User: A glutamate on one of the target's helices meets both chains of an antibody Fv. The target is a DUF3127 domain-containing protein from a Flavobacteriales bacterium.

Target sequence: MEISGKITKIFDLKAFDSGFQLREFVVTTNEQYPQPLSMRFVNERCNILESFSEGDDVTAYCDIRGREYNGRYFVNLQAWKMEKLSQEQPTDDLLADEIPPQSNDVLLEESQEEDDLPF

Starting Fv: VH: EVQLVESGGGLMRPGGSLKLSCAASGFTISDSFMSWVRQTPEKRLEWVAYISSKLGIKYYADTEKGRFTISRDNAKNTLYLQLSSLKIEDTAMYYCVRSDLTLTFNFYWGQGTSVTVSS VL: DIKMTQSPSSMYASLGERVTFTCKASQDIFNDLSWFQQRPGKSPKTLIYRSKNLVDGVPSRFSGSGSGQDYSLTISSLEYEDMGVYFCLQIDSFPRTFGGGTKLELK

What holds them together?

Advisor: All structures and binding outcomes here are computed, not measured. Numbering is sequential along each chain, and residues without a VH or VL label are the target's. That glutamate, Glu44, forms a salt bridge with VL Arg96 and hydrogen bonds with the CDR-H3 loop. Nearby, VL Asp32, Arg50 and Asp92 pair with Arg45, Asp63 and Arg65, respectively.

User: Take VH Leu55Gln + VH Leu103Tyr + VL Phe94Leu. VH Leu55 rests against Leu13 and Leu108, VH Leu103 has no steady contact, and VL Phe94 lies on Asn43. Is this a gain or a loss?

Advisor: A predicted gain, so this variant becomes the incumbent. VH Gln55 keeps Leu13 but loses Leu108, VL Leu94 still meets Asn43, and VH Tyr103 hydrogen-bonds to Ser51. The new bond may help, though no change is isolated.

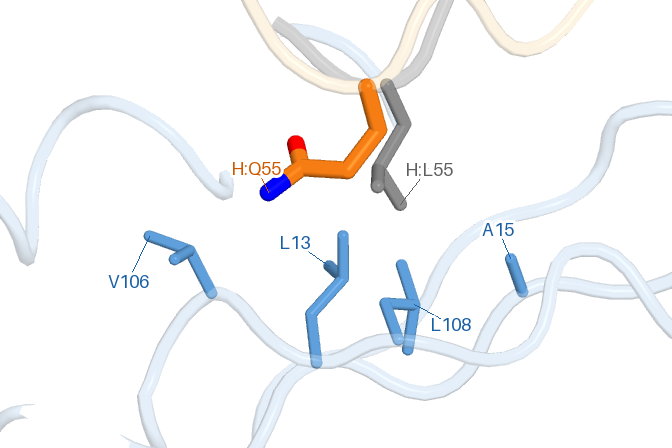
VH Leu55Gln is shown near Leu13, Ala15, Val106 and Leu108, with the old side chain gray, the new one orange and target residues blue. Here and below, any dashes link polar atoms that lie close in one sampled model; a bond that most other predictions lack is treated as absent in the text.

User: Assess VH Ser99Asn + VL Ser51Ala. VH Ser99 hydrogen-bonds to Glu44, while VL Ser51 has no stable contact.

Advisor: It is expected to lose affinity against the incumbent. VH Asn99 only grazes Glu44, and VL Ala51 makes no lasting contact. The missing hydrogen bond is a plausible cost in this combination.

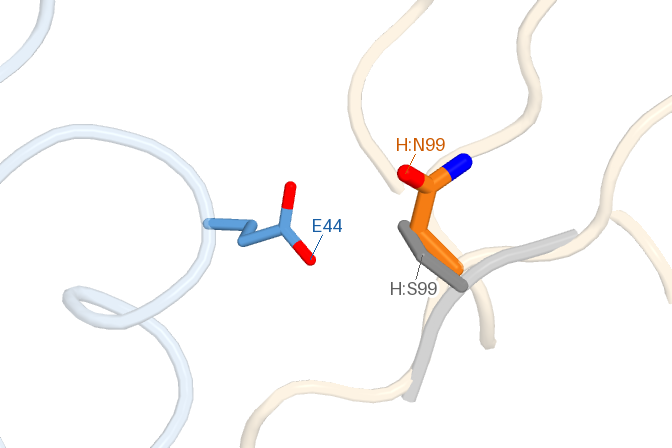
VH Ser99Asn is shown with Glu44.

User: VL Arg50 bridges to Asp63 and leans on Trp80, despite the like charge of nearby Arg45. VL Leu94 touches Asn43. Is complex formation favoured by VL Arg50Ser + VL Leu94Ile?

Advisor: It is strongly disfavoured in the prediction, which finds no reliable binding arrangement. Serine lacks arginine's charge and reach, a likely cost, but the branched isoleucine could contribute.

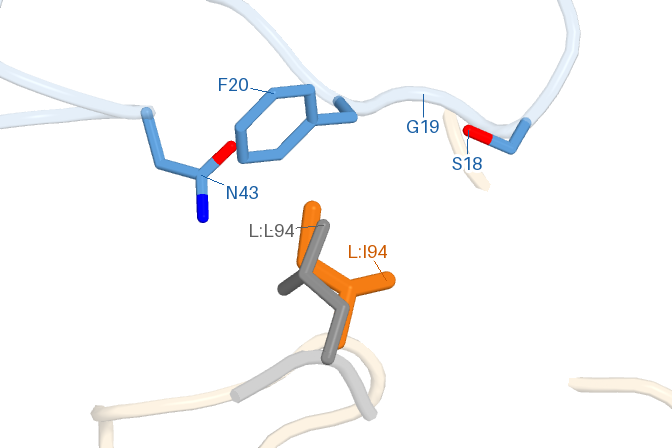
VL Leu94Ile is shown with Ser18, Gly19, Phe20 and Asn43.

User: Is VH Lys54Phe + VL Leu94Met worth synthesizing for tighter binding? In the incumbent, VH Lys54 just brushes Glu50, and VL Leu94 sits against Asn43.

Advisor: No, it is predicted to bind worse. VH Phe54 lies against Glu50 and VL Met94 keeps Asn43. VH Tyr50 gains a hydrogen bond to the Gly19 backbone, but VL Phe30 loses Asp63. An aromatic ring probably suits a carboxylate less well than lysine does.

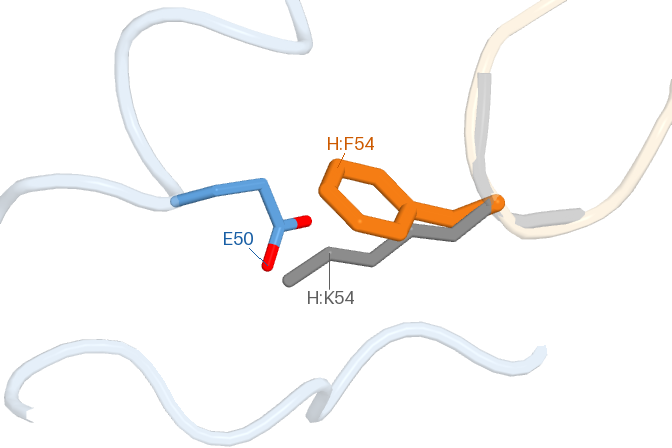
VH Lys54Phe is shown beside Glu50, with the old binder overlaid on the new pose.

User: Would VH Phe33Ile + VL Asp32Glu hurt the interaction? VH Phe33 covers Asn43 and Glu44, and VL Asp32 pairs with Arg45.

Advisor: Yes, the predicted damage is large. The Fv shifts, VH Ile33 touches Glu44 and Asn47, and VH Ser99 loses its bond to Glu44. VL Glu32 keeps the salt bridge but comes close to Asp63. Repulsion from the longer acid and loss of the broad ring may both matter.

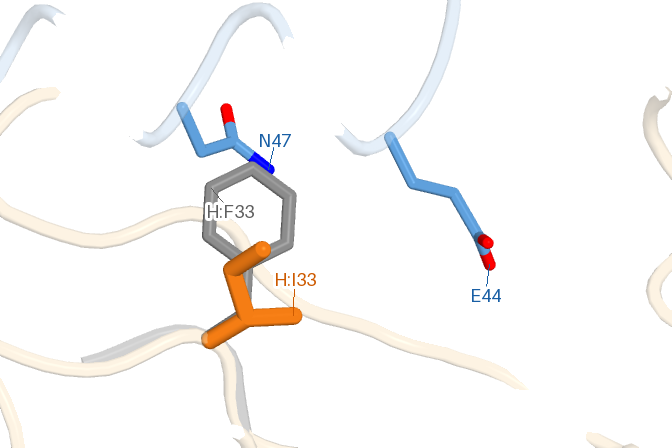
VH Phe33Ile is shown with Glu44 and Asn47, the old binder superposed on the new pose.

User: Determine how VH Tyr50Phe + VH Tyr59Lys + VL Phe30Gly compares with the incumbent. VH Tyr50 skims Gly19 and Asn43, VH Tyr59 rests on Gly19, and VL Phe30 spans Asp63 and Arg65.

Advisor: Its modelled binding falls short. The pose moves, with VH Phe50 settling on Gly19 and VH Lys59 hardly reaching Ser18. VL Gly30 has no side chain to cover Asp63 and Arg65, which may explain part of the loss.

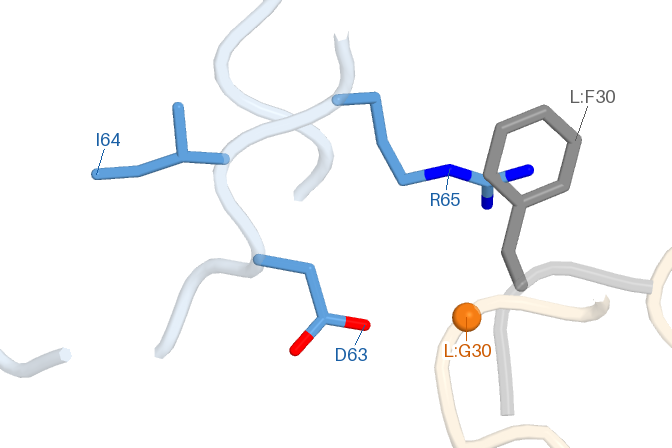
VL Phe30Gly is shown with Asp63, Ile64 and Arg65.

User: Is VH Leu101Asp + VL Phe30Tyr + VL Arg50Pro a gain or a loss? VH Leu101 lies across Glu44 and Arg45, VL Phe30 across Asp63 and Arg65, and VL Arg50 holds Asp63 and Trp80.

Advisor: A predicted loss. In a shifted pose, VH Asp101 meets Asn47 instead, and VL Pro50 merely grazes Arg45. VL Tyr30 preserves the ring's contacts, so the lost salt bridge and leucine packing are likelier causes.

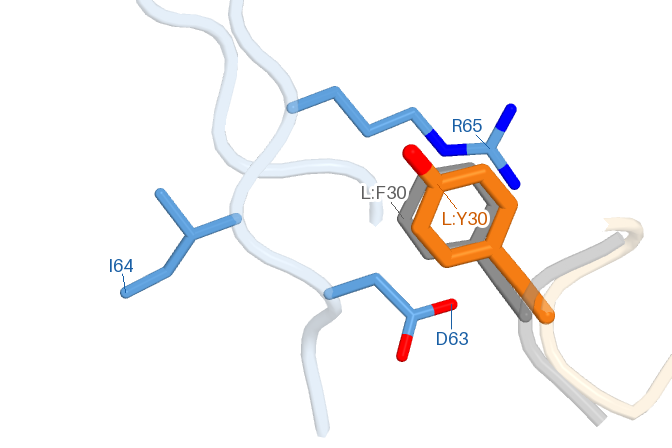
VL Phe30Tyr is shown with Asp63, Ile64 and Arg65.

User: Assess VH Ser30Gly + VH Asp100Glu. VH Ser30 has no steady contact, and VH Asp100 scarcely touches Glu44.

Advisor: It is expected to gain affinity and becomes the incumbent. Neither new residue holds the target, so the effect may be indirect. VH Phe33 gains Gln21, VH Tyr50 bonds to the Gly19 backbone, and VH Ser99 nestles against Glu44. Meanwhile VH Ile57 loses Gln21, and VL Leu94 loses Asn43.

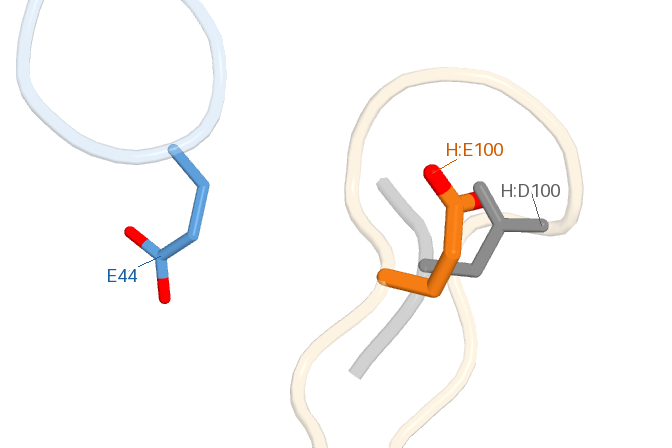
VH Asp100Glu is shown with Glu44.

User: Does VH Leu101Arg + VL Arg50Tyr favour complex formation? The leucine contacts Glu44 and Arg45, and the arginine contacts Asp63 and Trp80.

Advisor: The prediction disfavours it. VH Arg101 forms a salt bridge with Glu50, and VL Tyr50 keeps Trp80. However, the Asp63 bridge goes, the Fv moves, and VH Thr102 leaves Asn47 and Ile48. The new charge pair apparently cannot make up for those losses.

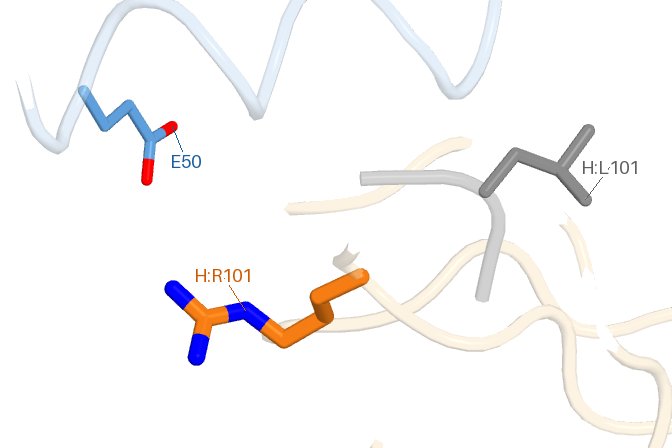
VH Leu101Arg is shown with Glu50, the old binder laid over the new pose.

User: Is VH Ser99Asn + VH Phe107Tyr worth making? VH Ser99 sits against Glu44 and hydrogen-bonds to it, while VH Phe107 has no lasting contact.

Advisor: Yes, it is predicted to bind more tightly and takes over as incumbent. VH Asn99 keeps both interactions with Glu44, VH Tyr107 makes no steady contact, and VH Gln55 loosens from Leu13. These contacts don't explain the gain. The same asparagine lacked the bond in the earlier losing variant, so its value probably depends on its surroundings.

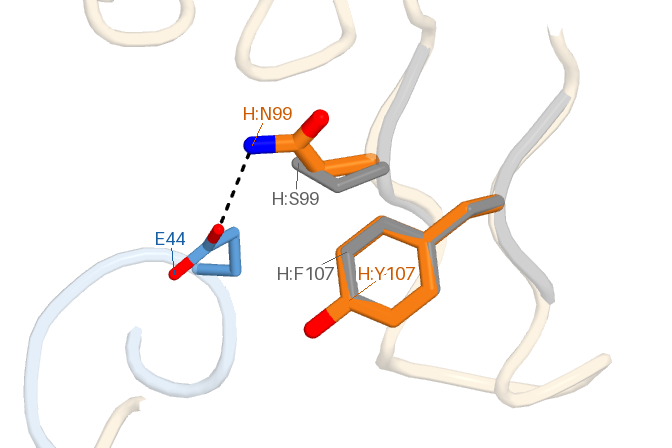
VH Ser99Asn + VH Phe107Tyr is shown with Glu44.

User: Would VH Gln55Leu + VL Ile91Tyr hurt? VH Gln55 lightly touches Leu13 and Ala15, as VL Ile91 does Arg45.

Advisor: Yes, predicted binding drops sharply. VH Leu55 regains Leu13, and VL Tyr91 still only brushes Arg45. VL Asp32 adds a bridge to Arg65, while VH Ile57 loses Gly19. The contacts don't account for so large a drop, though the bulky tyrosine may crowd neighbouring loops.

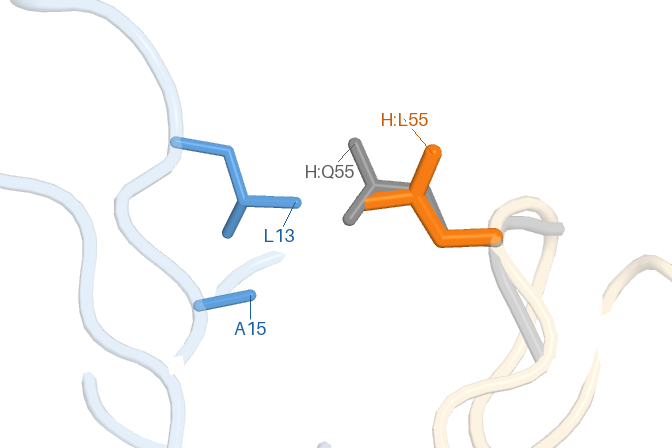
VH Gln55Leu is shown with Leu13 and Ala15.

User: Determine how VL Ile91Arg + VL Leu94Trp compares with the incumbent. VL Ile91 grazes Arg45, and VL Leu94 skims Ser18 and Phe20.

Advisor: It falls far short in the prediction, with no dependable pose. Both side chains grow, and the arginine could bring positive charge near Arg45, so crowding or repulsion is plausible.

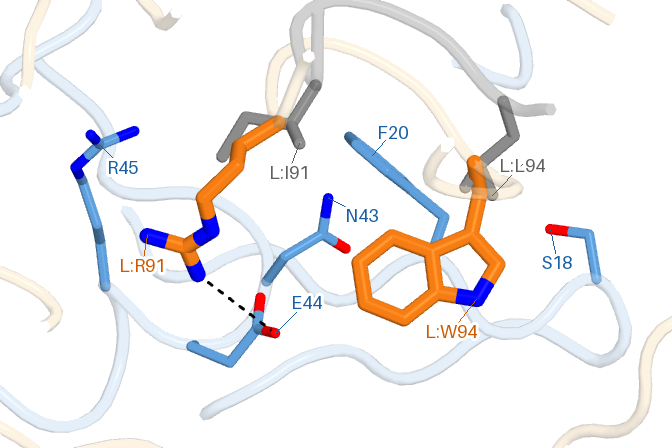
VL Ile91Arg + VL Leu94Trp is shown with Ser18, Phe20, Asn43, Glu44 and Arg45.

User: VH Leu101 rests on Glu44, and VL Phe30 on Asp63 and Arg65. Is VH Leu101Met + VL Phe30Met a gain or a loss?

Advisor: A computed loss. VH Met101 keeps Glu44, but VL Met30 retains only Arg65. A flexible chain may cover this strand less well than a flat ring.

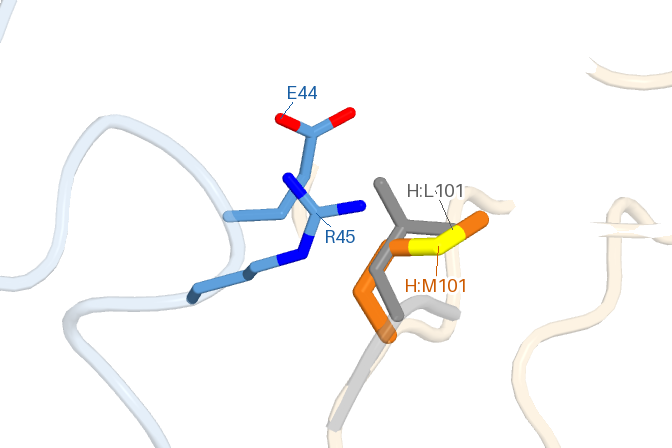
VH Leu101Met is shown with Glu44 and Arg45.

User: Assess VH Tyr59Ile + VH Thr102Val + VL Arg50Ile. VH Tyr59 brushes Ser18 and Gly19, VH Thr102 meets Asn47 and Ile48, and VL Arg50 holds Asp63 and Trp80.

Advisor: It is expected to lose much affinity. VH Ile59 rests on Gly19, VH Val102 keeps both partners, and VL Ile50 keeps Trp80. The Asp63 salt bridge disappears, as does VH Tyr50's bond to Gly19, and both losses probably matter.

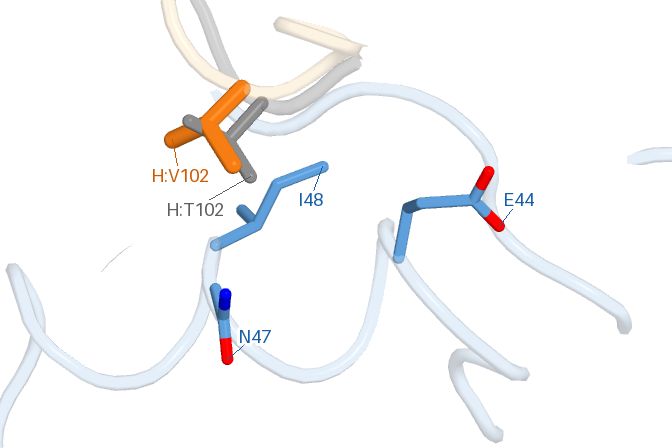
VH Thr102Val is shown with Glu44, Asn47 and Ile48, the old binder overlaid on the new pose.

User: Which design comes out best overall?

Advisor: The incumbent, carrying VH Ser30Gly + Leu55Gln + Ser99Asn + Asp100Glu + Leu103Tyr + Phe107Tyr together with VL Phe94Leu. It is predicted to bind far better than the start, with a confidently modelled interface.

Final Fv: VH: EVQLVESGGGLMRPGGSLKLSCAASGFTIGDSFMSWVRQTPEKRLEWVAYISSKQGIKYYADTEKGRFTISRDNAKNTLYLQLSSLKIEDTAMYYCVRNELTYTFNYYWGQGTSVTVSS VL: DIKMTQSPSSMYASLGERVTFTCKASQDIFNDLSWFQQRPGKSPKTLIYRSKNLVDGVPSRFSGSGSGQDYSLTISSLEYEDMGVYFCLQIDSLPRTFGGGTKLELK

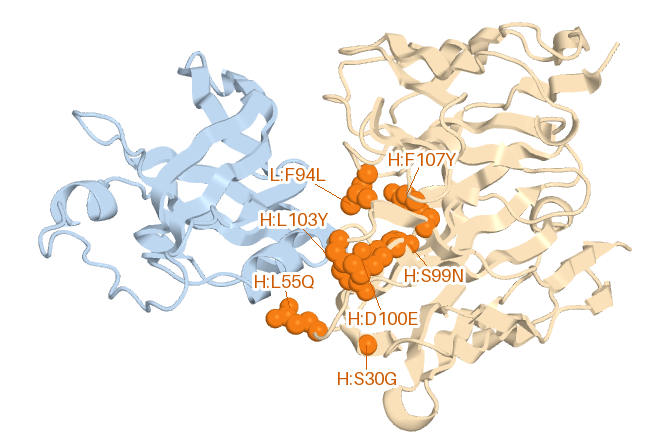
The whole final complex is shown with the target pale blue, the binder pale orange and side chains that differ from the start as orange spheres.

User: What does this target want from a binder?

Advisor: The predictions favour surrounding Glu44 with positive charge from VL Arg96, a hydrogen bond from VH position 99, and packing from VH Phe33 and Leu101. They favour complementary charges nearby: VL Asp32 for Arg45, VL Asp92 for Arg65, VH Lys54 for Glu50 and VL Arg50 for Asp63. Every variant replacing VL Arg50 fares worse, even when contact with Trp80 survives.

The favoured design also keeps a ring at VL position 30 over Asp63 and Arg65, VH Tyr50's hydroxyl for the Gly19 backbone, and the small polar VH Ser53 and Thr102 by Asn47. The predictions argue against bulky residues at VL positions 91 and 94, a longer acid at VL position 32, and charge at VH position 101. Since changes always come in groups, these preferences remain inferences.